The target is a bacterial lytic transglycosylase domain-containing protein.

Target sequence: MTHDPLIDRAAASHGLDPALVRAVVAAESGGDTFAIRYEPRFFDRYVQSDPTVKARTPCTLETEKRARATSWGLMQVMGSTARGLGFDRAFLSRLSDPETGLEYGCRYLARLAGLHRQRLGWPGVVAAYNAGSPRLDAQGDYVNQAYVDNIARLLGGTWPQ

Starting minibinder sequence: NDEEEDEIAWEAVLLAIKIANGSKKAQKKFEKLFSKLSEKGQEKFLDLLFEYVSEEAIKKLLKSGNLPDDVSELISERLFKDIIEQ

Here is the predicted structure of the unmutated complex.
Amino acid sequence: MTHDPLIDRAAASHGLDPALVRAVVAAESGGDTFAIRYEPRFFDRYVQSDPTVKARTPCTLETEKRARATSWGLMQVMGSTARGLGFDRAFLSRLSDPETGLEYGCRYLARLAGLHRQRLGWPGVVAAYNAGSPRLDAQGDYVNQAYVDNIARLLGGTWPQ
Amino acid sequence: NDEEEDEIAWEAVLLAIKIANGSKKAQKKFEKLFSKLSEKGQEKFLDLLFEYVSEEAIKKLLKSGNLPDDVSELISERLFKDIIEQ
């Protein structure tokens, strides 16, 4: 893969198994660093009316708001998530840069591991990566179990330690 | 101690999921474990339930009729409190 050295470096710097990061990259973007997905329901619910969102010259306020509601790049990091993780450049579209996208994707994955790994293991961590939180249904499956199963398949059936 | 009650509270959440899915074995175990929790441990159970279980599953749990009445009331009050604070 064209991004493997960057993946290995980003994973190592965050204490993550590179195979897990590769699986997330494959699931989220198929390795396309220019993958972009706008989330209009997230925009409407969380971003449009948020008075704390400010313009970041030369980026306009409207562009910042739309970019916060967009998933960017190799790991499909939401712009709002990246801002919460300390991304401070004017344009959130910089998350399409492979090294930048991997850094913030790995920051997010590591944060979720700190929150959820002890009780739920890595399956719960990746469920949260995709859905924002790792919620179980009445069958004991994640509400987004298909995503978790896809990551497991991409890992060859072996979750990291 | 607090760590022991955390573990009991988490186990109770897992049993509650099984109760929502109809398990009578889980119902009996849940009642036994929940009786061991202090008031603080019961609050921890509610925190974990609402953190890690979908709203749909919580509603199914309540509709099951398979929880002790006092437990159902605690869950219902927490659900309504969350709705009011929106």

Every structure here is modeled, so each effect on binding is a prediction rather than a measurement.

## Mutant 1: Ala57→Phe

Binder Ala57, in helix 4, rests against the target's loop residues Asp137 and Ala138. If the starting design acquires Ala57→Phe, which way does binding move?

Prediction: Sharply downward. The mutant cannot be placed reliably on the target, probably because a phenyl ring does not fit where a methyl group sat. The starting design remains the current lead.

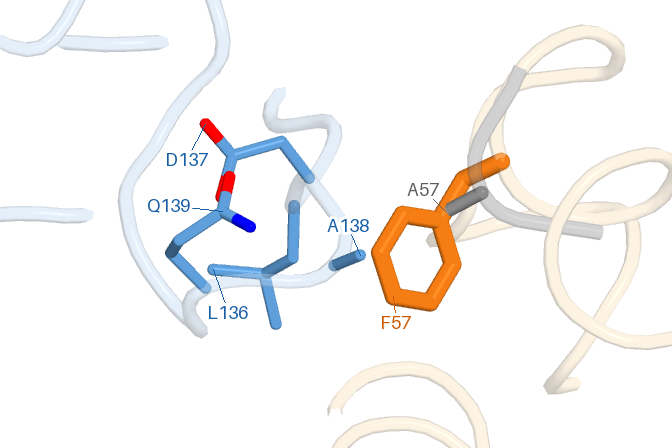
Ala57→Phe is overlaid on the earlier pose near target Asp137 and Ala138, with the old side chain gray, the new one orange and target residues blue. The close-ups each come from a single predicted structure, whose polar contacts are dashed; the text follows the consensus of the predictions, so the two can differ.

## Mutant 2: Ser23→Asp

Binder Ser23 lies in a loop and makes no lasting contact with the target. Does the Ser23→Asp mutant show enhanced affinity over the current lead?

Prediction: Yes, greatly enhanced, and it becomes the current lead. Asp23 also stays clear of the target, so contacts do not explain the gain. Aspartate may steady the binder's own loop.

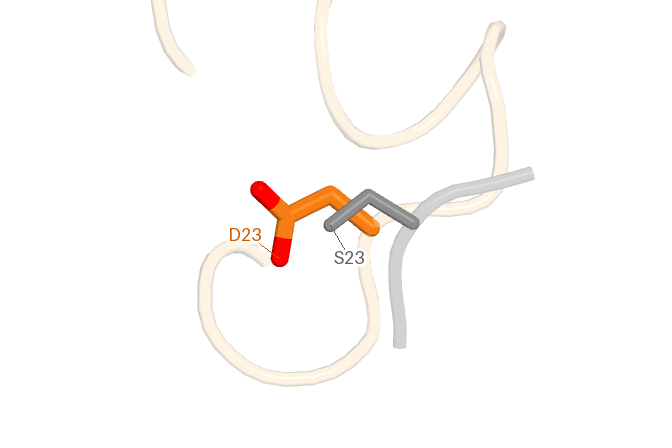
Ser23→Asp is shown with no target residue near enough to draw.

## Mutant 3: Trp10→Met

Binder Trp10, in helix 1, lies against the target's helical residues Arg119 and Leu120. After Trp10→Met, does the binder attach better than before?

Prediction: No, it attaches far less well, and the model finds no convincing bound arrangement. Methionine is hydrophobic, but it probably cannot replace the broad, rigid ring that covers both target side chains. Trp10 stays.

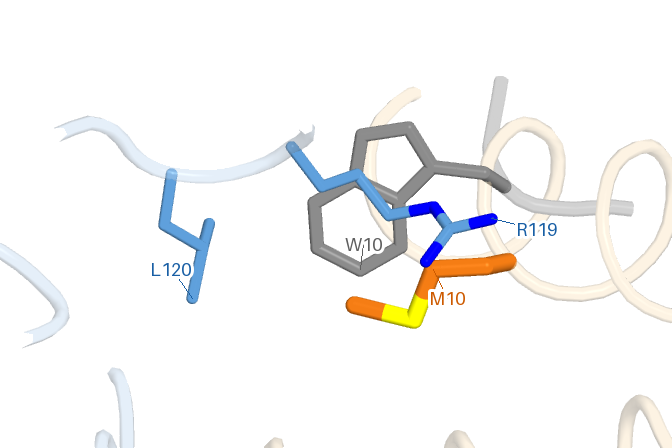
Trp10→Met is shown beside target Arg119 and Leu120.

## Mutant 4: Ser72→Ala

Binder Ser72, in helix 5, has no consistent contact with the target. Is the Ser72→Ala mutant going to bind worse?

Prediction: Yes, much worse, so Ser72 is kept. Ala72 is likewise out of contact, leaving the loss unexplained by the interface. The serine hydroxyl may matter within the binder's fold.

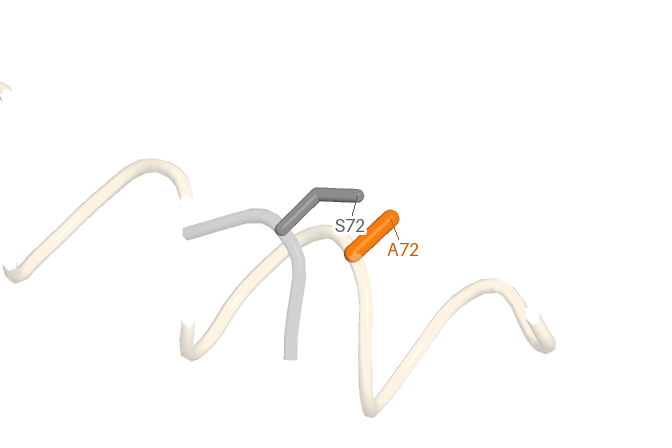
Ser72→Ala is shown without any target residue in range.

## Mutant 5: Asp6→Met and Ala20→Ser

In the binder's helix 1, Asp6 grazes target Arg119 and Ala20 grazes target Ala138. If the current lead acquires Asp6→Met and Ala20→Ser, where does binding go?

Prediction: Steeply downward, with no dependable model of the complex. One mutation removes a negative charge near an arginine, and the other adds a hydroxyl beside a nonpolar side chain. Either could be responsible, and neither is kept.

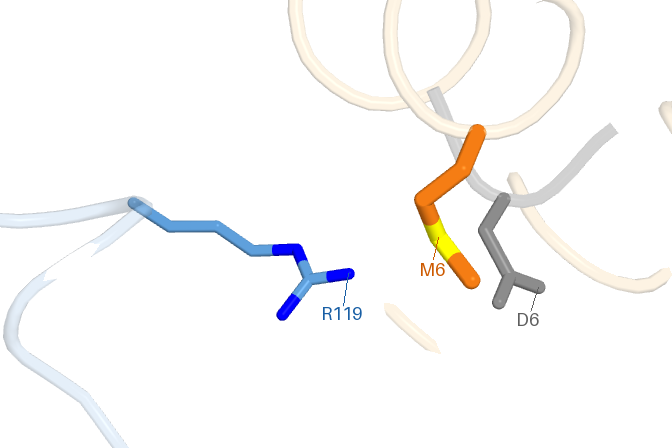
Asp6→Met is shown near target Arg119.

## Mutant 6: Ile19→Val and Ala20→Gly

Binder Ile19, also in helix 1, has no regular target contact, while Ala20 just brushes target Ala138. Does combining Ile19→Val and Ala20→Gly enhance affinity?

Prediction: Yes, it is enhanced, and both mutations join Asp23 in the current lead. Neither new residue holds a contact, but binder Asn21 now hydrogen-bonds to the backbone of target Ala138. Smaller side chains may let this end of the helix settle closer, though the credit cannot be divided between them.

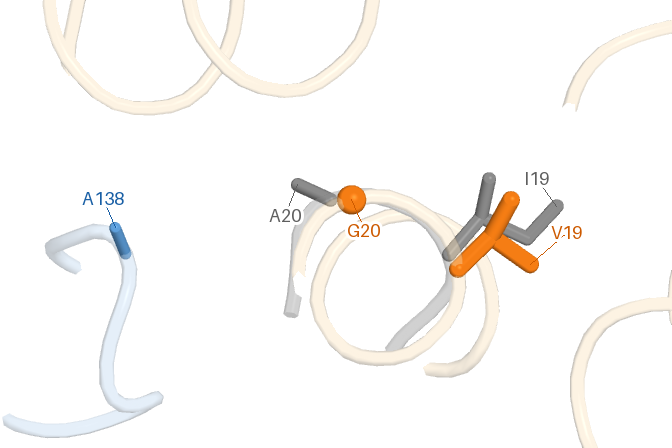
Ile19→Val and Ala20→Gly are shown with target Ala138.

## Mutant 7: Asp6→Asn

Binder Asp6 sits at the fringe of the interface, in marginal contact with target Arg119. Does the binder attach better after Asp6→Asn?

Prediction: No, it attaches less well, and Asp6 stays. Asn6 makes the same faint contact. Since it keeps the shape and drops the charge, lost attraction to the arginine is a likely cause, consistent with the earlier pair containing Asp6→Met.

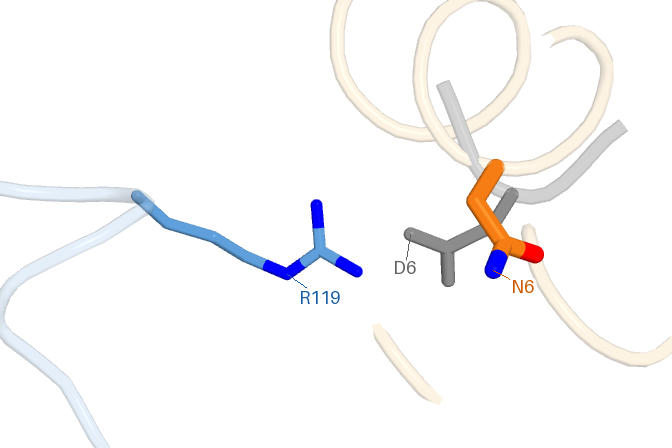
Asp6→Asn is shown next to target Arg119.

## Mutant 8: Trp10→Met

The current lead now includes Val19 and Gly20, and its Trp10 still covers target Arg119 and Leu120. In this background, will Trp10→Met bind worse?

Prediction: Yes, far worse, again without a trustworthy bound structure. The gains at the other end of helix 1 apparently cannot make up for the missing indole ring. Trp10 is retained.

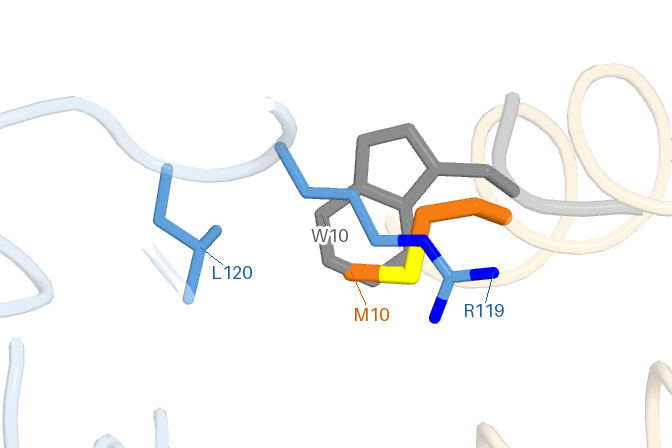
Trp10→Met is shown in the updated binder, near target Arg119 and Leu120.

## Mutant 9: Leu48→Phe

Binder Leu48, in helix 3, presses against target Arg119. Suppose the current lead acquires Leu48→Phe: which direction does binding take?

Prediction: Downward, so Leu48 stays. Phe48 still meets Arg119, and binder Lys44 is no longer close to that arginine. Separating two positive charges should help, so the contacts do not account for the decline. The site may simply suit leucine's shape better.

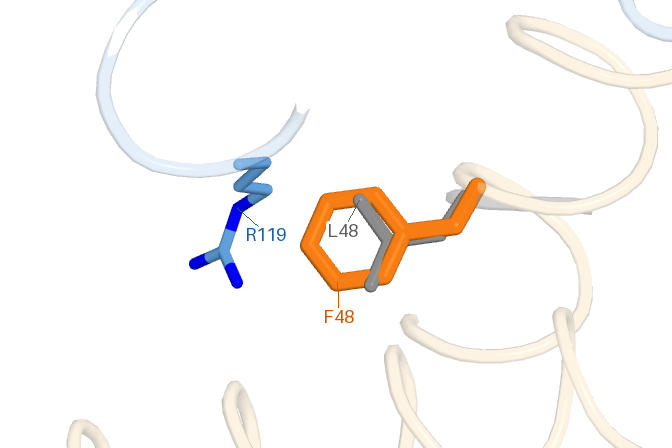
Leu48→Phe is shown alongside target Arg119.

## Mutant 10: Leu14→Phe and Leu48→Ala

Binder Leu14, in helix 1, lightly touches target Leu136, and Leu48 leans on target Arg119. Does a mutant with Leu14→Phe and Leu48→Ala show enhanced affinity?

Prediction: No, it is greatly diminished, and no clear binding mode emerges. The ring at position 14 might crowd its neighbors, or the alanine might leave a gap beside Arg119. The two effects cannot be separated, and both leucines stay.

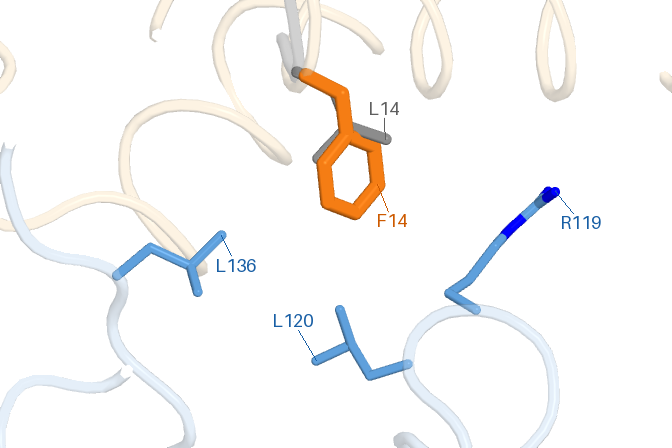
Leu14→Phe is shown with target Arg119, Leu120 and Leu136.

## Mutant 11: Phe50→Trp and Tyr52→Val

In the binder's helix 3, the backbone of Phe50 hydrogen-bonds to target Arg135. Binder Tyr52 hydrogen-bonds to target His116, nestles against His116, Leu120 and Pro134, and forms a backbone-to-backbone hydrogen bond with Leu136. After Phe50→Trp and Tyr52→Val, does the binder attach better?

Prediction: No, far less well, and its position on the target becomes uncertain. Valine lacks tyrosine's ring and hydroxyl, a plausible cause, but the bulkier Trp50 could also contribute. Neither mutation is kept.

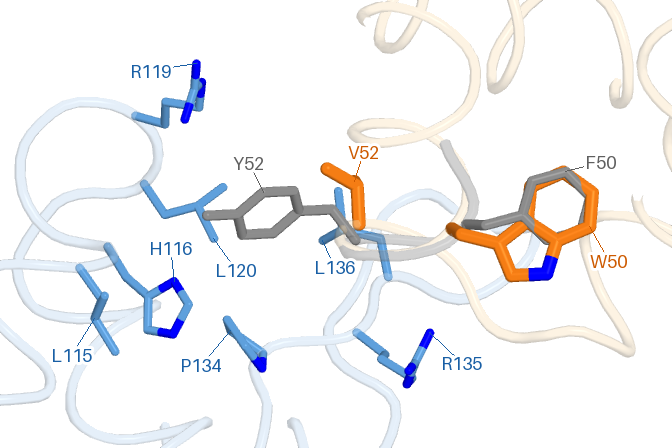
Phe50→Trp and Tyr52→Val are overlaid on the earlier pose, by target His116, Leu120, Pro134, Arg135 and Leu136.

## Mutant 12: Asn21→Ala

Binder Asn21, in helix 1, hydrogen-bonds to the backbone of target Ala138. Is the Asn21→Ala mutant going to bind worse?

Prediction: Yes, much worse. Ala21 has no polar group to make that bond and loses steady contact with the target. This suggests that the amide anchors this edge of the interface, and Asn21 stays.

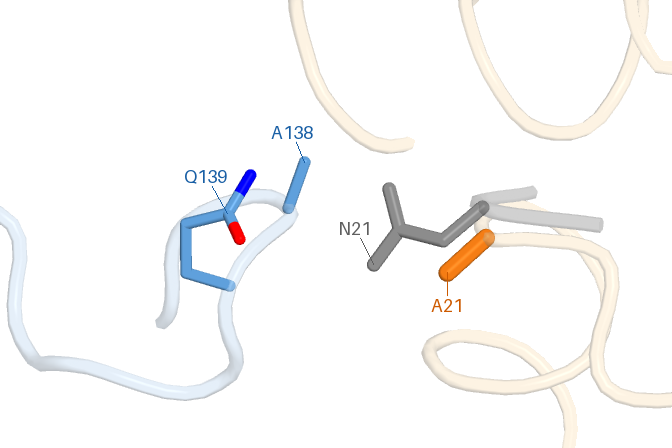
Asn21→Ala is shown near target Ala138 and Gln139.

## Mutant 13: Ala57→Glu

Binder Ala57 still sits against target Asp137 and Ala138. If the current lead takes on Ala57→Glu, which way does binding shift?

Prediction: Far downward, with no credible placement on the target. Like phenylalanine, glutamate is probably too large here, and repulsion from Asp137 may add to the cost. Ala57 is kept.

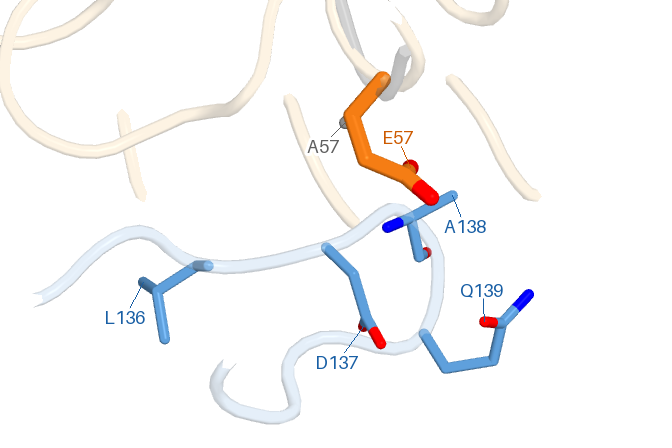
Ala57→Glu is overlaid on the earlier pose beside target Asp137 and Ala138.

## Mutant 14: Ser54→Thr

Binder Ser54, in the loop between helices 3 and 4, hydrogen-bonds to the backbone of target Leu136 through both its own backbone and its side chain. Does Ser54→Thr enhance affinity?

Prediction: Yes, it is enhanced, and this mutant becomes the current lead. Thr54 keeps the backbone pairing and gives up the side-chain bond, but now rests on target Asp137. Binder Trp10 gains a hydrogen bond to the backbone of target Arg119, and the backbone of binder Val53 takes over from that of Glu51 in bonding to target Arg135. The added methyl group probably seats the loop more snugly.

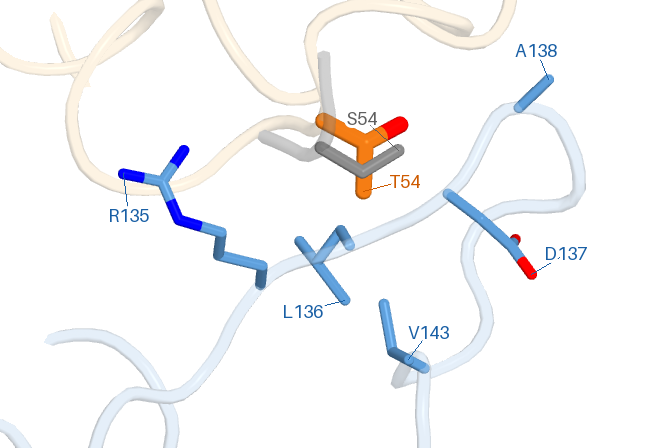
Ser54→Thr is shown with target Arg135, Leu136, Asp137 and Ala138.

## Mutant 15: Asn21→Val

Binder Asn21 reaches the backbone of target Ala138 with a hydrogen bond. Does the binder attach better after Asn21→Val?

Prediction: No, it attaches much less well, so Asn21 remains. Val21 does lie against Ala138, but it cannot form the bond. Together with the alanine result, this implies that nonpolar contact is no substitute for the amide.

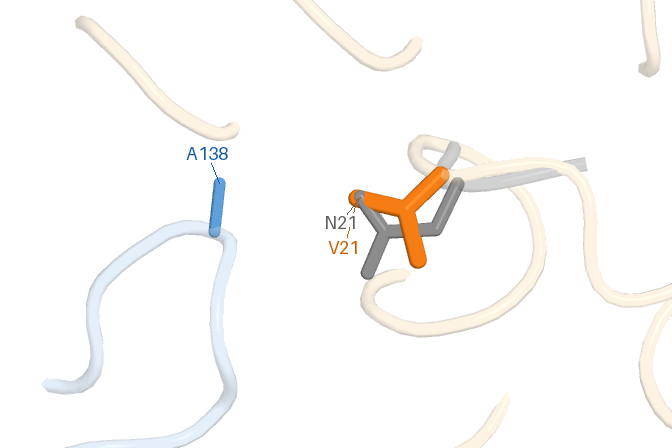
Asn21→Val is shown beside target Ala138.

## Mutant 16: Ala57→Leu

Binder Ala57 faces target Asp137 and Ala138, and Thr54 now also touches Asp137. Will the Ala57→Leu mutant bind worse?

Prediction: Yes, far worse, and no reliable complex is found. Aromatic, acidic and aliphatic replacements all fare alike, which points to size as the shared problem. Ala57 stays.

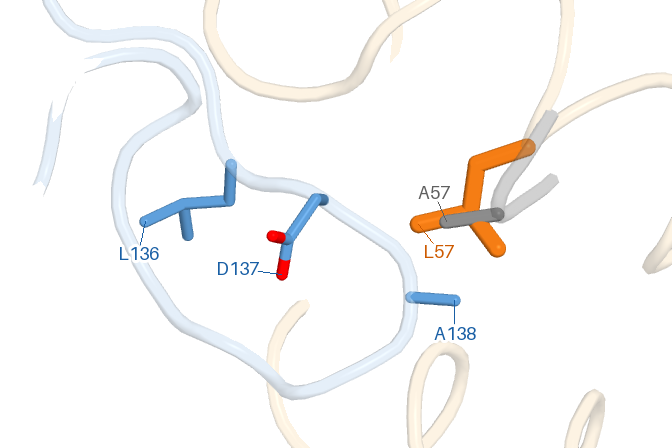
Ala57→Leu is shown with target Leu136, Asp137 and Ala138.

## Mutant 17: Leu48→Ile

Binder Leu48 lies against target Arg119, as does Trp10. If the current lead acquires Leu48→Ile, where does binding move?

Prediction: Downward, and Leu48 is retained. Ile48 falls out of steady contact. The binder also loses the hydrogen bonds from Trp10 to the target's Arg119 backbone and from the Phe50 backbone to target Arg135, while its Lys44 no longer sits near Arg119. Isoleucine branches closer to the backbone than leucine, so shape again seems to matter more than hydrophobicity alone.

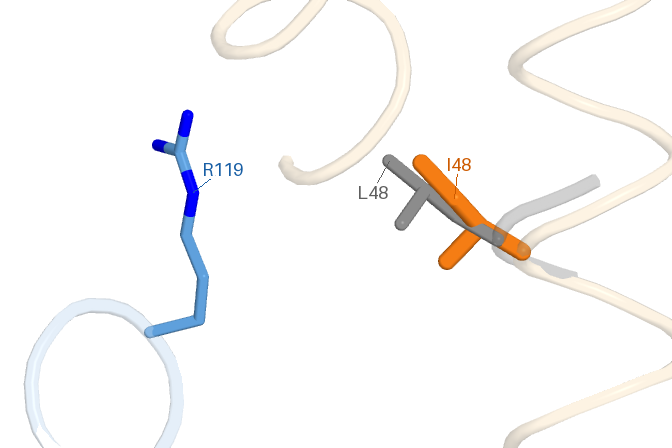
Leu48→Ile is shown near target Arg119.

## Mutant 18: Tyr52→Lys

Binder Tyr52 fits among target His116, Leu120 and Pro134, hydrogen-bonding to His116 and pairing backbones with Leu136. Does Tyr52→Lys on its own enhance affinity?

Prediction: No, it is greatly diminished, with no well-defined bound arrangement. A flexible, charged chain probably cannot replace the ring and hydroxyl in this largely nonpolar niche, consistent with the earlier pair containing Tyr52→Val. Tyr52 stays.

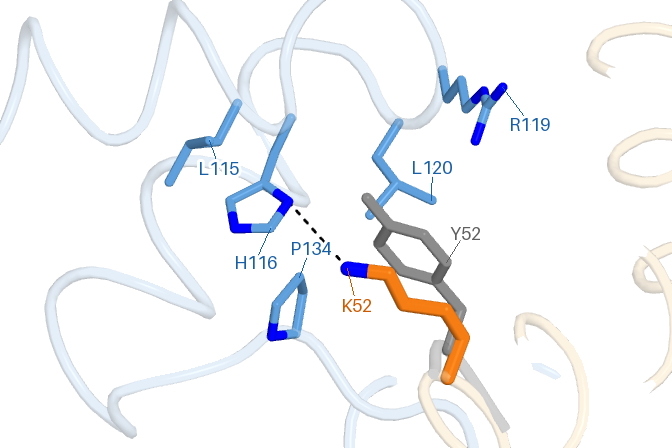
Tyr52→Lys is shown among target Leu115, His116, Arg119, Leu120 and Pro134.

## The final design

The best design overall is mutant 14, which carries Ile19→Val, Ala20→Gly, Ser23→Asp and Ser54→Thr. Its interface is modeled with confidence, and it is predicted to bind far better than the starting design.

Final sequence: NDEEEDEIAWEAVLLAIKVGNGDKKAQKKFEKLFSKLSEKGQEKFLDLLFEYVTEEAIKKLLKSGNLPDDVSELISERLFKDIIEQ

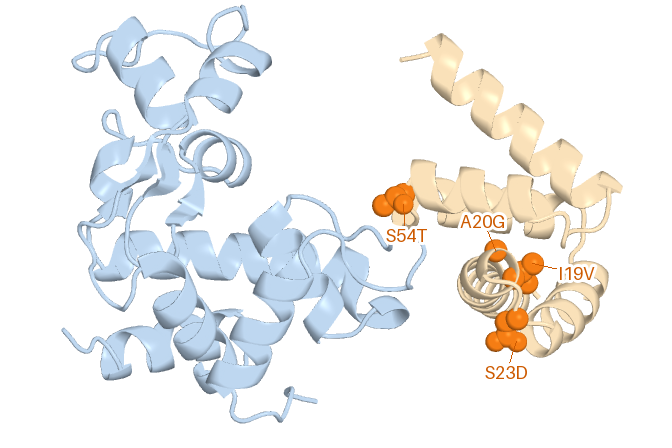
The final complex is shown with the target pale blue, the binder pale orange and the side chains that differ from the start as orange spheres.

## What this target wants

On the target's helical patch around His116, Arg119 and Leu120, the predictions favor aromatic side chains that can also hydrogen-bond, namely binder Trp10 and Tyr52. Beside target Arg119, they prefer leucine at binder position 48 and a negative charge at position 6.

Along the target's loop from Arg135 to Ala138, they favor a close fit with hydrogen bonds involving backbone atoms. The binder's Phe50, Tyr52, Val53 and Thr54 bond through their backbones, and Asn21 through its amide. Threonine is preferred to serine at position 54, and position 57 is best kept as small as alanine. Binder Ile17 adds nonpolar contact with target Leu136 and Ala138, though it is never varied.

Away from direct contact, the predictions favor Asp23, Ser72 and the Val19–Gly20 pair in the binder. They argue against replacing the rings at positions 10 and 52, reshaping Leu48, neutralizing Asp6, making position 21 nonpolar or adding bulk at position 57.